# Designing a minibinder against a bacterial four-helix bundle protein

The target, a bacterial four-helix bundle protein: MKLDHEKLDVYCVALDFAVWAYTVCRSLKGLDRPMRDQLIQASQSNAQNIAEGCGKISAADRGRFLQIAGGSARECGAILDILGRCDVLDRETVLKGKNFLVRIVAMLTRMIEYGNLLREGEVEYEHVNENEHVNENEHEDQSGQLTQRETL

The starting binder, 73 residues long: MSEEEEAARRAKLRQLRSSAIQLLQRVGAHDDFENNPDIRRAAEDSKAVRRDEADDPDALEEAIRRMADVLKN

This is the structural model for those sequences.
């Protein structure tokens, strides 16, 4: 029996990354413990937010959680970069971790983009078509941004 | 066409559009997306149908079938 997110490749890759990160982090001790804990926490947050987003009925809520997951994946990348520059992890290890993360971010980016097609259709339909229906200038300084994903 | 028939047609179109987007998200989440041109083509076809032929149930059903096919592999 599988939950909906368990069928998605992005969730499976996110789990593989989290397991990989846990394995790598088992050797980090002493002064490296804070970054170890941050990497493990961010890797778990990435997978958890993918799962939570896939359970949302609203396309807007789904997109929001997928964006949070992307942020956690990028946080993992930054931590790996720091550990690599501090010579705590070797280059091959950092590149392997980033291979997972690049794939995860690419999949999340496509899911968000495609989910935006649904939300844009809904907003355009409800907006009386003033920019298309009535209003071609949704990019103008209208309140109520169609998406709130900028800056955040 | 009667109002009842038109309402049923609109409901079917909404259902097909929703199904197509749900499949498109699964296609986008495919790990092999960058390396498999059939997967990319299915996604592009679905996006084009939604943009240009969103009122055509046959076009929507074909886009859905193509996406379902690549998800089986």
């Amino acid at each position: 029996m599988k939950l909906d997110h368990e069928k998605l490749d992005v969730y499976c890759v996110a789990l593989d990354f989290a397991v990989w990160a846990y394995t790598v982090c088992r050797s980090l001790k002493g002064l490296d413990r804070p970054m170890r804990d941050q990497l493990i926490q961010a890797s778990q947050s990435n997978a958890q937010n993918i799962a939570e987003g896939c359970g949302k009925i609203s396309a807007a809520d789904r997109g929001r959680f997928l964006q949070i997951a992307g942020g956690s994946a990028r946080e993992c990348g930054a931590i790996l970069d720091i550990l690599g520059r501090c010579d705590v992890l070797d280059r091959e290890t950092v590149l392997k971790g980033k291979n997972f993360l690049v794939r995860i971010v690419a999949m999340l980016t496509r899911m968000i983009e495609y989910g935006n097609l649904l939300r844009e259709g809904e907003v355009e339909y409800e907006h009386v078509n003033e920019n298309e229906h009535v209003n071609e200038n949704e990019h103008e300084d209208q309140s109520g941004q169609l998406t709130q994903r900028e800056t955040l | 066409m009667s109002e009842e028939e038109e309402a049923a047609r609109r409901a079917k179109l909404r259902q097909l559009r929703s199904s197509a987007i749900q499949l498109l998200q699964r296609v986008g989440a495919h790990d092999d997306f960058e390396n498999n041109p059939d997967i990319r083509r299915a996604a592009e076809d679905s996006k084009a149908v939604r943009r240009d032929e969103a009122d055509d149930p046959d076009a929507l059903e074909e886009a859905i079938r193509r996406m379902a096919d690549v998800l089986k592999n």

The binder meets the target through its first two helices and the loop between them. At the end of helix 1, Ala29 makes a backbone hydrogen bond with target Val10. In the loop, Asp31 and Glu34 form salt bridges with target Arg103 and Arg110, respectively. Ile21 and Leu24 rest against target Leu118 and Tyr114, while Lys47 in helix 2 pairs with target Glu113.

Nothing here has been measured: all structures and outcomes are computed predictions. Each round applies substitutions to the parent sequence, meaning the best design so far, and is judged against it. Residues belong to the binder unless marked as the target's.

## Helix 1 and the adjoining loop

Problem: What happens with Leu24Glu in helix 1, plus Asp31Tyr and Phe33Asp in the loop?

Solution: The modelled interface deteriorates sharply, and the binder cannot be placed reliably. In the parent sequence, Leu24 lies against target Tyr114, Asp31 pairs with target Arg103, and Phe33 leans on target Arg110. Putting charges at two hydrophobic contacts while removing a paired charge probably suits the site poorly.

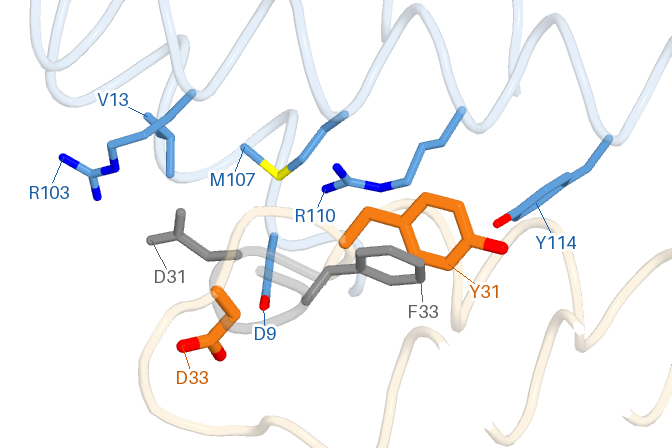
Asp31Tyr and Phe33Asp overlaid on the parent pose, with old side chains gray, new ones orange, and target residues, including Arg103 and Arg110, blue. These views use one predicted model apiece and draw its polar contacts as dashes; some don't hold up in repeat predictions, and the text doesn't count them.

Problem: How do Arg26Ile and Ala29Ile, both late in helix 1, fare?

Solution: They bring a large deterioration, with no dependable pose. Arg26 ordinarily touches target Leu8, and Ala29 nestles against target Val10 and Met111. Because the two backbones meet here, a branched isoleucine at position 29 may be too bulky.

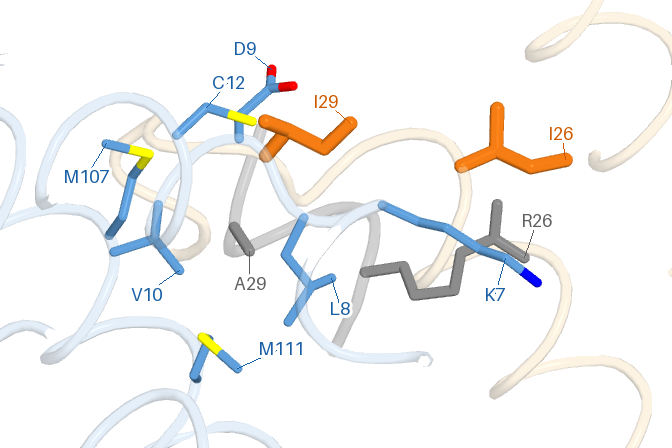
Ala29Ile and Arg26Ile overlaid on the parent pose near target Leu8, Val10 and Met111.

Problem: What follows from Leu24Phe, Arg26Lys and Gly28Ser in the same helix?

Solution: The modelled interface deteriorates badly, leaving the placement uncertain. These substitutions look conservative, but Gly28 bonds to target Arg110 through its backbone, where even serine might disturb the geometry. A larger ring beside target Tyr114 or altered packing at target Leu8 could also contribute.

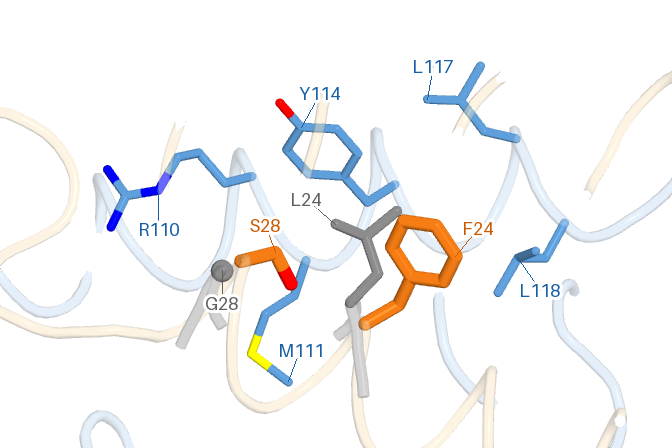
Gly28Ser and Leu24Phe with target Arg110, Met111 and Tyr114.

Problem: Suppose Arg26His accompanies the loop substitutions Asp31Met and Phe33Gln. What then?

Solution: The deterioration is severe, and no trustworthy pose emerges. Methionine cannot reproduce the salt bridge to target Arg103, and glutamine offers target Arg110 no aromatic face. Either loss could matter, as could histidine beside target Leu8.

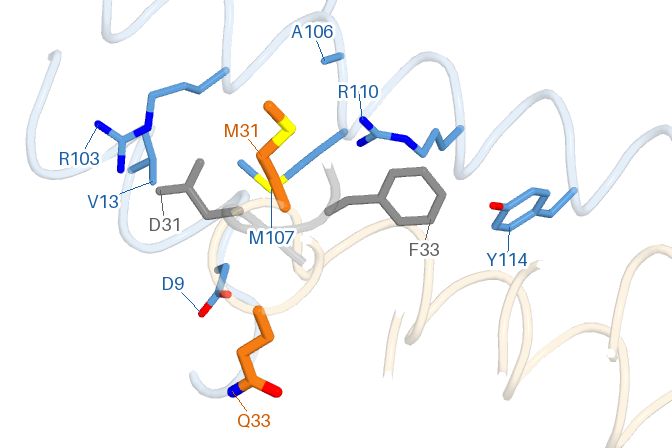
Asp31Met and Phe33Gln with target Asp9, Arg103 and Arg110.

Problem: What do Ile21Leu in helix 1 and Asp31Thr and Phe33Leu in the loop do?

Solution: The modelled interface deteriorates and the pose shifts. Leu21 reaches target Leu117 as well as Leu118, but Thr31 only grazes target Asp9, Arg103 and Met107, which aspartate engages steadily. Leu33 loses target Arg110, and Arg26 leaves target Leu8. These losses seem to outweigh the added packing.

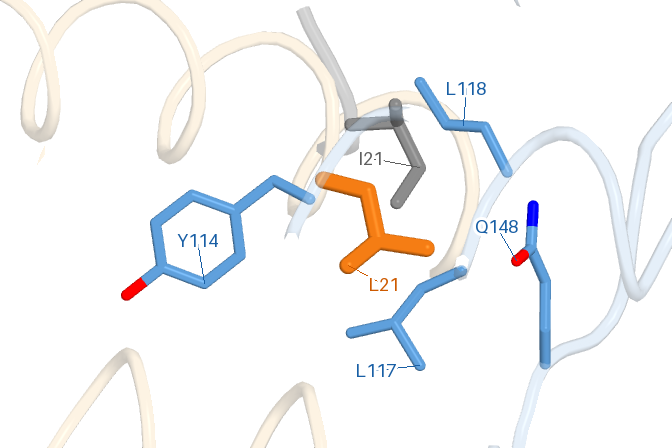
Ile21Leu with target Tyr114, Leu117 and Leu118.

Problem: How does the design respond to Phe33Tyr and Glu34Asp in the loop?

Solution: Its modelled interface deteriorates. Both residues keep their interactions with target Arg110, and the shifted pose adds hydrogen bonds from Tyr33 to target Tyr114 and from the His30 backbone to target Arg110. The contacts do not explain this result.

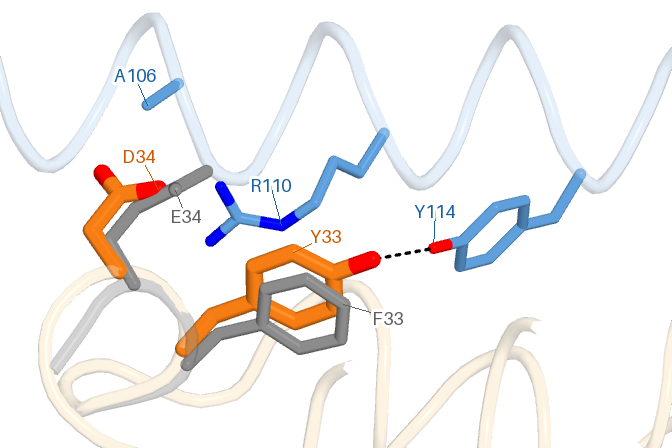
Phe33Tyr and Glu34Asp with target Ala106, Arg110 and Tyr114.

Problem: What about Asp31Pro, Phe33Glu and Glu34Val, all in that loop?

Solution: A steep deterioration follows, without a reliable pose. Proline and valine remove the acids paired with target Arg103 and Arg110, and proline also restricts the backbone. A new acid at position 33 apparently cannot compensate.

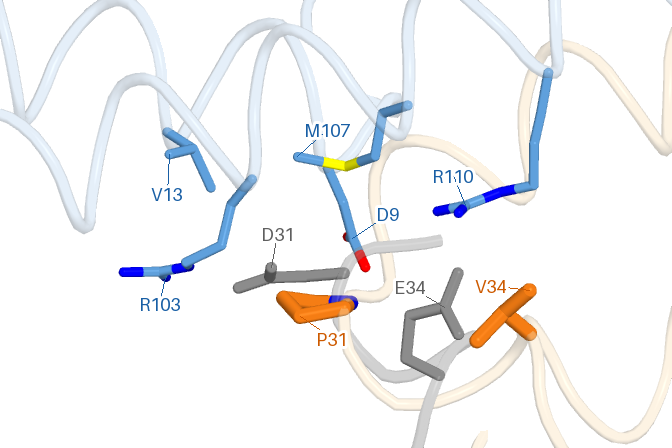
Asp31Pro and Glu34Val overlaid on the parent pose near target Asp9, Arg103 and Arg110.

Problem: Where do Ile21Leu and Ala29Lys in helix 1 lead, together with His30Arg in the loop?

Solution: The modelled interface deteriorates greatly, so the starting design remains the parent sequence. The variant has no convincing placement. Lysine may crowd target Val10 and Met111 where alanine fits, and arginine may not preserve the hydrogen bond from His30 to target Asp9.

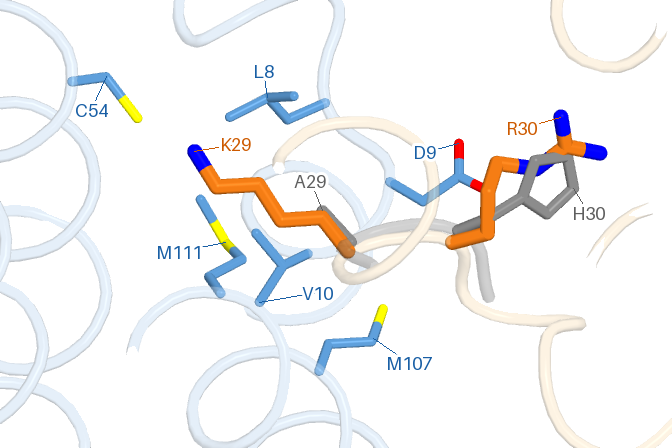
Ala29Lys and His30Arg overlaid on the parent pose near target Asp9, Val10 and Met111.

## The periphery and the early turns of helix 1

Problem: What comes of Arg10Gln in helix 1 and Met67Leu in helix 3?

Solution: The modelled interface improves, and both substitutions enter the parent sequence. Neither position touches the target consistently, before or after. The pose shifts, perhaps through a change within the binder, but direct contacts offer no explanation.

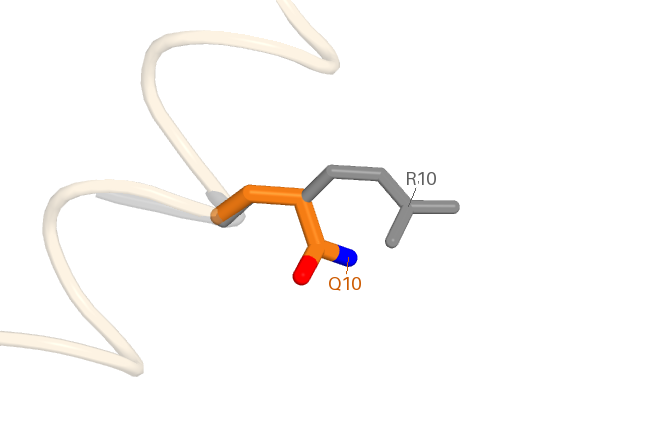
Arg10Gln, with the old binder overlaid on the new pose and no target residue near enough to draw.

Problem: How do Ser19Gln in helix 1, Arg50Tyr in helix 2 and Ala54Val in the following loop fare?

Solution: Together they improve the modelled interface and are carried forward. Tyr50 brushes target Leu117 and Leu118 just as arginine does, while positions 19 and 54 remain without steady contacts. The pose shifts and Ala43 loses its packing against target Tyr114, so the contacts leave the gain unexplained.

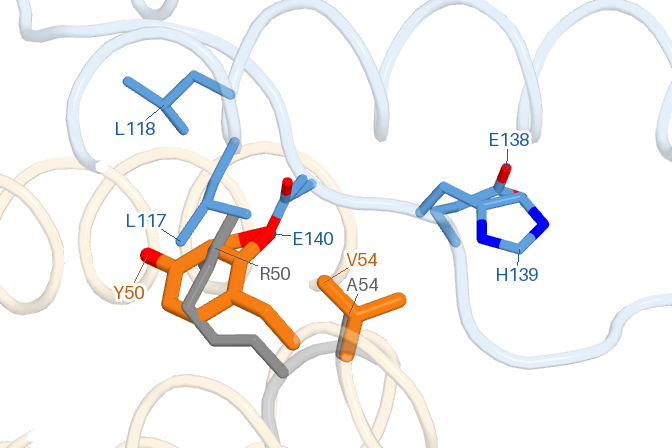
Arg50Tyr and Ala54Val near target Leu117 and Leu118, with the old binder overlaid on the new pose.

Problem: What happens with Gln10Arg and Arg14Phe in helix 1, plus Tyr50Met in helix 2?

Solution: The modelled interface improves, and this becomes the parent sequence, with arginine restored at position 10. Where Arg14 has no steady partner, Phe14 lies against target Glu122, Tyr125 and Glu126. Its ring plausibly suits the tyrosine and the carbon stems of the glutamates.

Met50 settles against target Leu117, and the shifted pose brings Arg17 to target Glu122 and the backbone of target Leu117. Arg26 loses target Leu8, and His30 its hydrogen bond to target Asp9. The new patch probably outweighs those losses, although no substitution is tested alone.

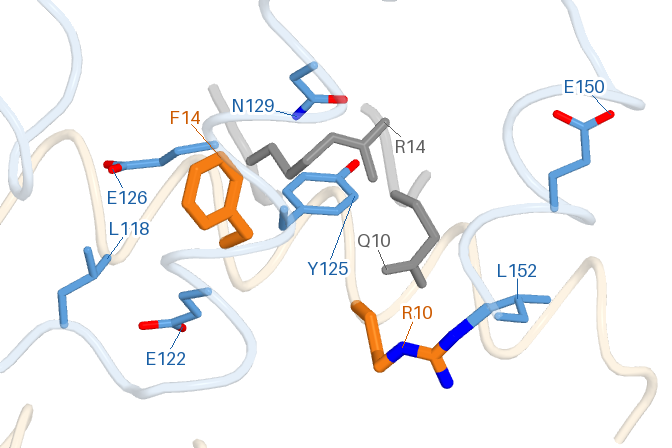
Arg14Phe and Gln10Arg with target Glu122, Tyr125 and Glu126.

Problem: What is the effect of Phe14Arg and Ala29Gly in helix 1, with Ala43Phe in helix 2?

Solution: The deterioration is large, and the pose becomes uncertain. The substitutions remove the ring beside target Tyr125 and the methyl group beside target Val10 and Met111. They also add bulk where Ala43 skims target Tyr114. Any of these could be responsible.

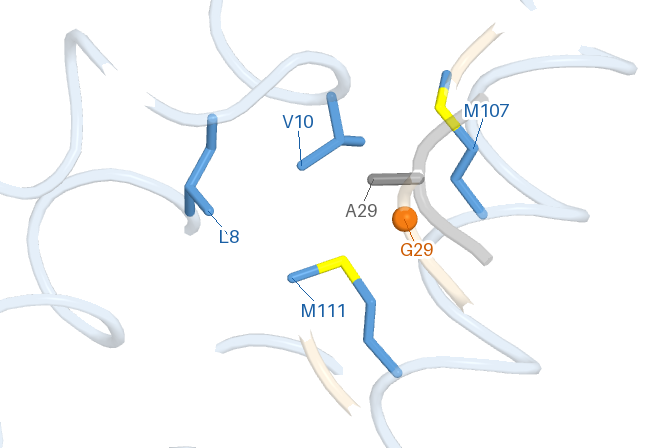
Ala29Gly with target Leu8, Val10, Met107 and Met111.

Problem: How do Ala11Asp and Gln22Pro, both within helix 1, affect the design?

Solution: The modelled interface deteriorates. Ala11 and Gln22 lightly touch target Tyr125 and Arg62, respectively, and their replacements have no steady partners. Ala29 also loses target Leu8, though Arg26 regains it. Proline lacks the amide hydrogen that a helix uses, so local strain is a plausible cause.

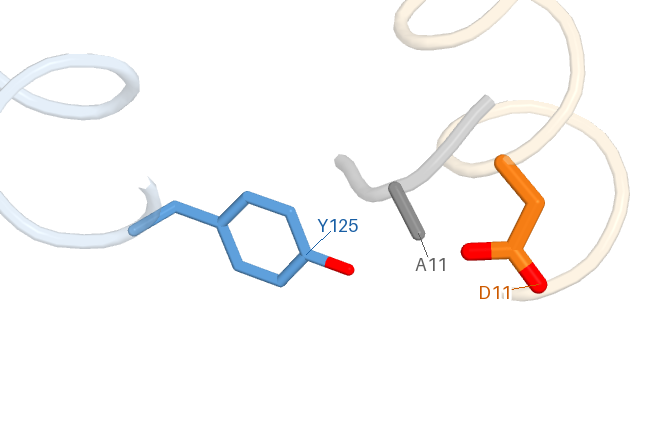
Ala11Asp with target Tyr125.

## Helix 2 and the loops on either side

Problem: What results from Phe14Arg in helix 1, Met50Arg in helix 2 and Asp55Val in the loop beyond?

Solution: The modelled interface deteriorates sharply. Of the three target residues that Phe14 covers, Arg14 keeps only Tyr125. Arg50 merely grazes target Leu117 and Leu118, Val55 gives up a salt bridge to target Arg119, and Arg17 loses its contacts as the pose shifts. This whole region appears to loosen.

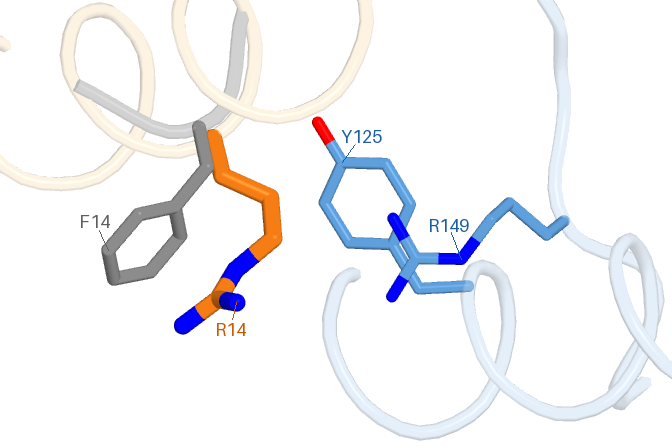
Phe14Arg near target Tyr125 and Arg149, with the old binder overlaid on the new pose.

Problem: What if the loop takes Glu34Gln while helix 2 takes Lys47Glu and Arg51Glu?

Solution: A severe deterioration leaves no reliable pose. In the parent sequence, Lys47 and Arg51 both form salt bridges with target Glu113, so reversing their charges probably turns attraction into repulsion. Glutamine also removes the charge paired with target Arg110.

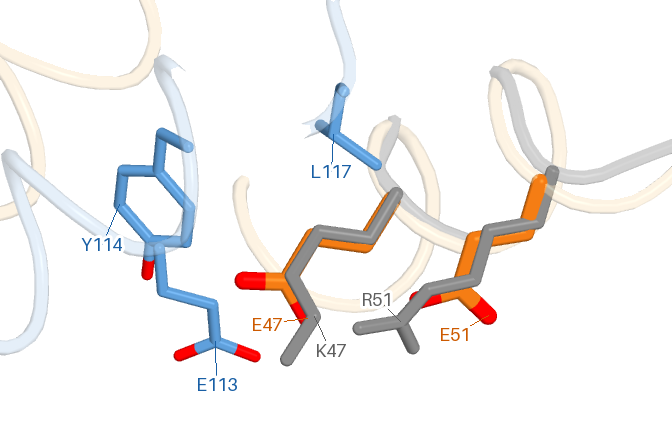
Lys47Glu and Arg51Glu overlaid on the parent pose near target Glu113, Tyr114 and Leu117.

## The central face of helix 1

Problem: How does a round combining Arg17Leu in helix 1 with Asp52Asn in the second loop turn out?

Solution: The modelled interface deteriorates greatly, and the binder adopts a different pose. Arg17 pairs with target Glu122 and bonds to the backbone of target Leu117, whereas Leu17 ends up against target Ala51. Asn52 loses a faint contact with target Arg119. The polar contacts of Arg17 may help orient the binder, despite the like charge of target Arg119 nearby.

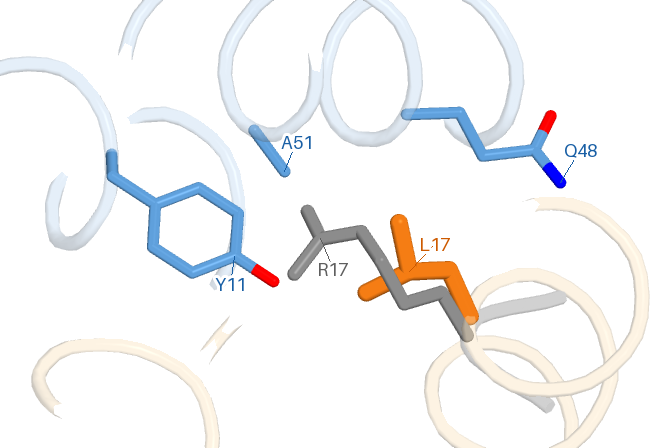
Arg17Leu near target Tyr11, Gln48 and Ala51, with the old binder overlaid on the new pose.

Problem: What do Ala7Glu, Arg17Lys and Gln25Tyr do along helix 1?

Solution: They cause the modelled interface to deteriorate. Lys17 keeps the salt bridge to target Glu122 but loses the bond to target Leu117. Tyr25 rests against target Arg62, Met111 and Gly115, without the hydrogen bonds that glutamine makes to the first two. Position 7 has no steady contact either way. Retained charge and extra packing seem insufficient to replace those bonds.

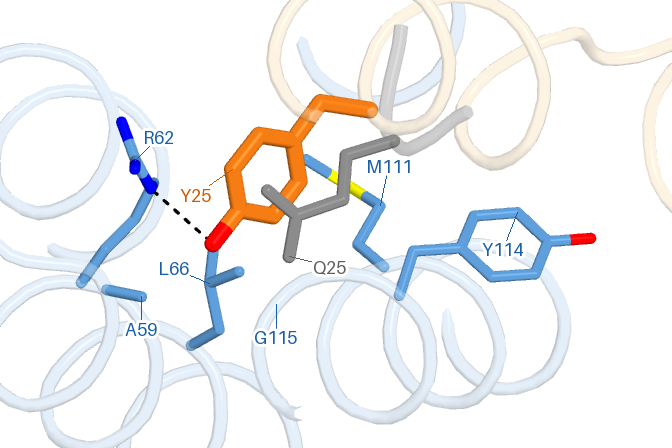
Gln25Tyr with target Arg62, Met111 and Gly115.

Problem: What follows from Ile21Trp in helix 1 and Asp31Phe in the first loop?

Solution: The modelled interface deteriorates badly. Trp21 keeps target Leu118, trades target Leu117 for target Arg62 and Gly115, and bonds to the backbone of target Tyr114. Phe31 retains target Asp9 but loses the salt bridge to target Arg103 and the packing against target Val13 and Met107. The loop losses may dominate, although tryptophan could share the blame.

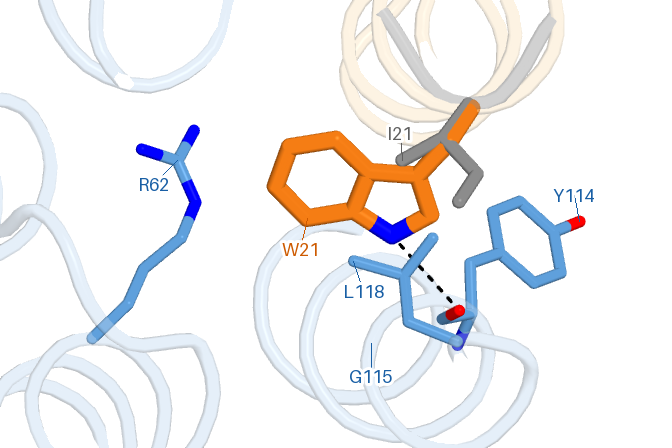
Ile21Trp near target Arg62, Tyr114, Gly115 and Leu118, with the old binder overlaid on the new pose.

## The whole interface

The best design carries Arg14Phe, Ser19Gln, Arg50Met, Ala54Val and Met67Leu. Its interface is confidently predicted and greatly improved over the start.

Its sequence: MSEEEEAARRAKLFQLRSQAIQLLQRVGAHDDFENNPDIRRAAEDSKAVMRDEVDDPDALEEAIRRLADVLKN

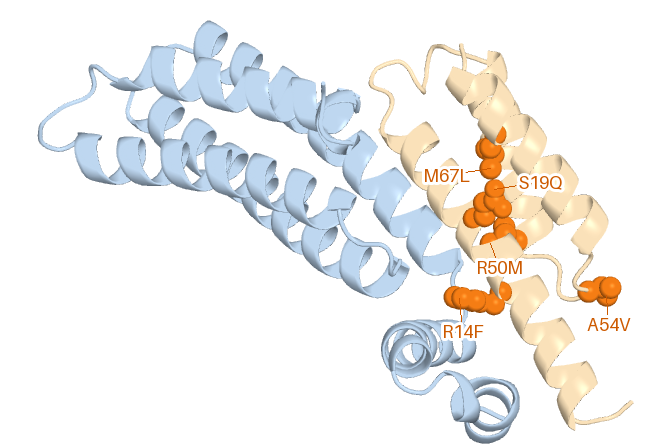
The final complex, with the target pale blue, the binder pale orange and side chains that differ from the start as orange spheres.

What does this target want? Because the substitutions come in groups, individual preferences are inferences. Along helix 1, the predictions favor an aromatic Phe14 against target Tyr125, and medium-sized hydrophobic residues at 21 and 24 against target Leu117, Leu118 and Tyr114. Arg17 and Gln25 supply hydrogen bonds, and the small Gly28 and Ala29 let the backbone approach closely.

In the loops, they favor acids at 31, 34 and 55, facing target Arg103, Arg110 and Arg119, with Phe33 against target Arg110. On helix 2, they favor positive residues at 47 and 51 beside target Glu113, and a hydrophobic Met50 beside target Leu117.

The predictions argue against enlarging positions 28 and 29, putting proline inside helix 1, reversing paired charges, or replacing Asp31, which accompanies deterioration every time it is tried.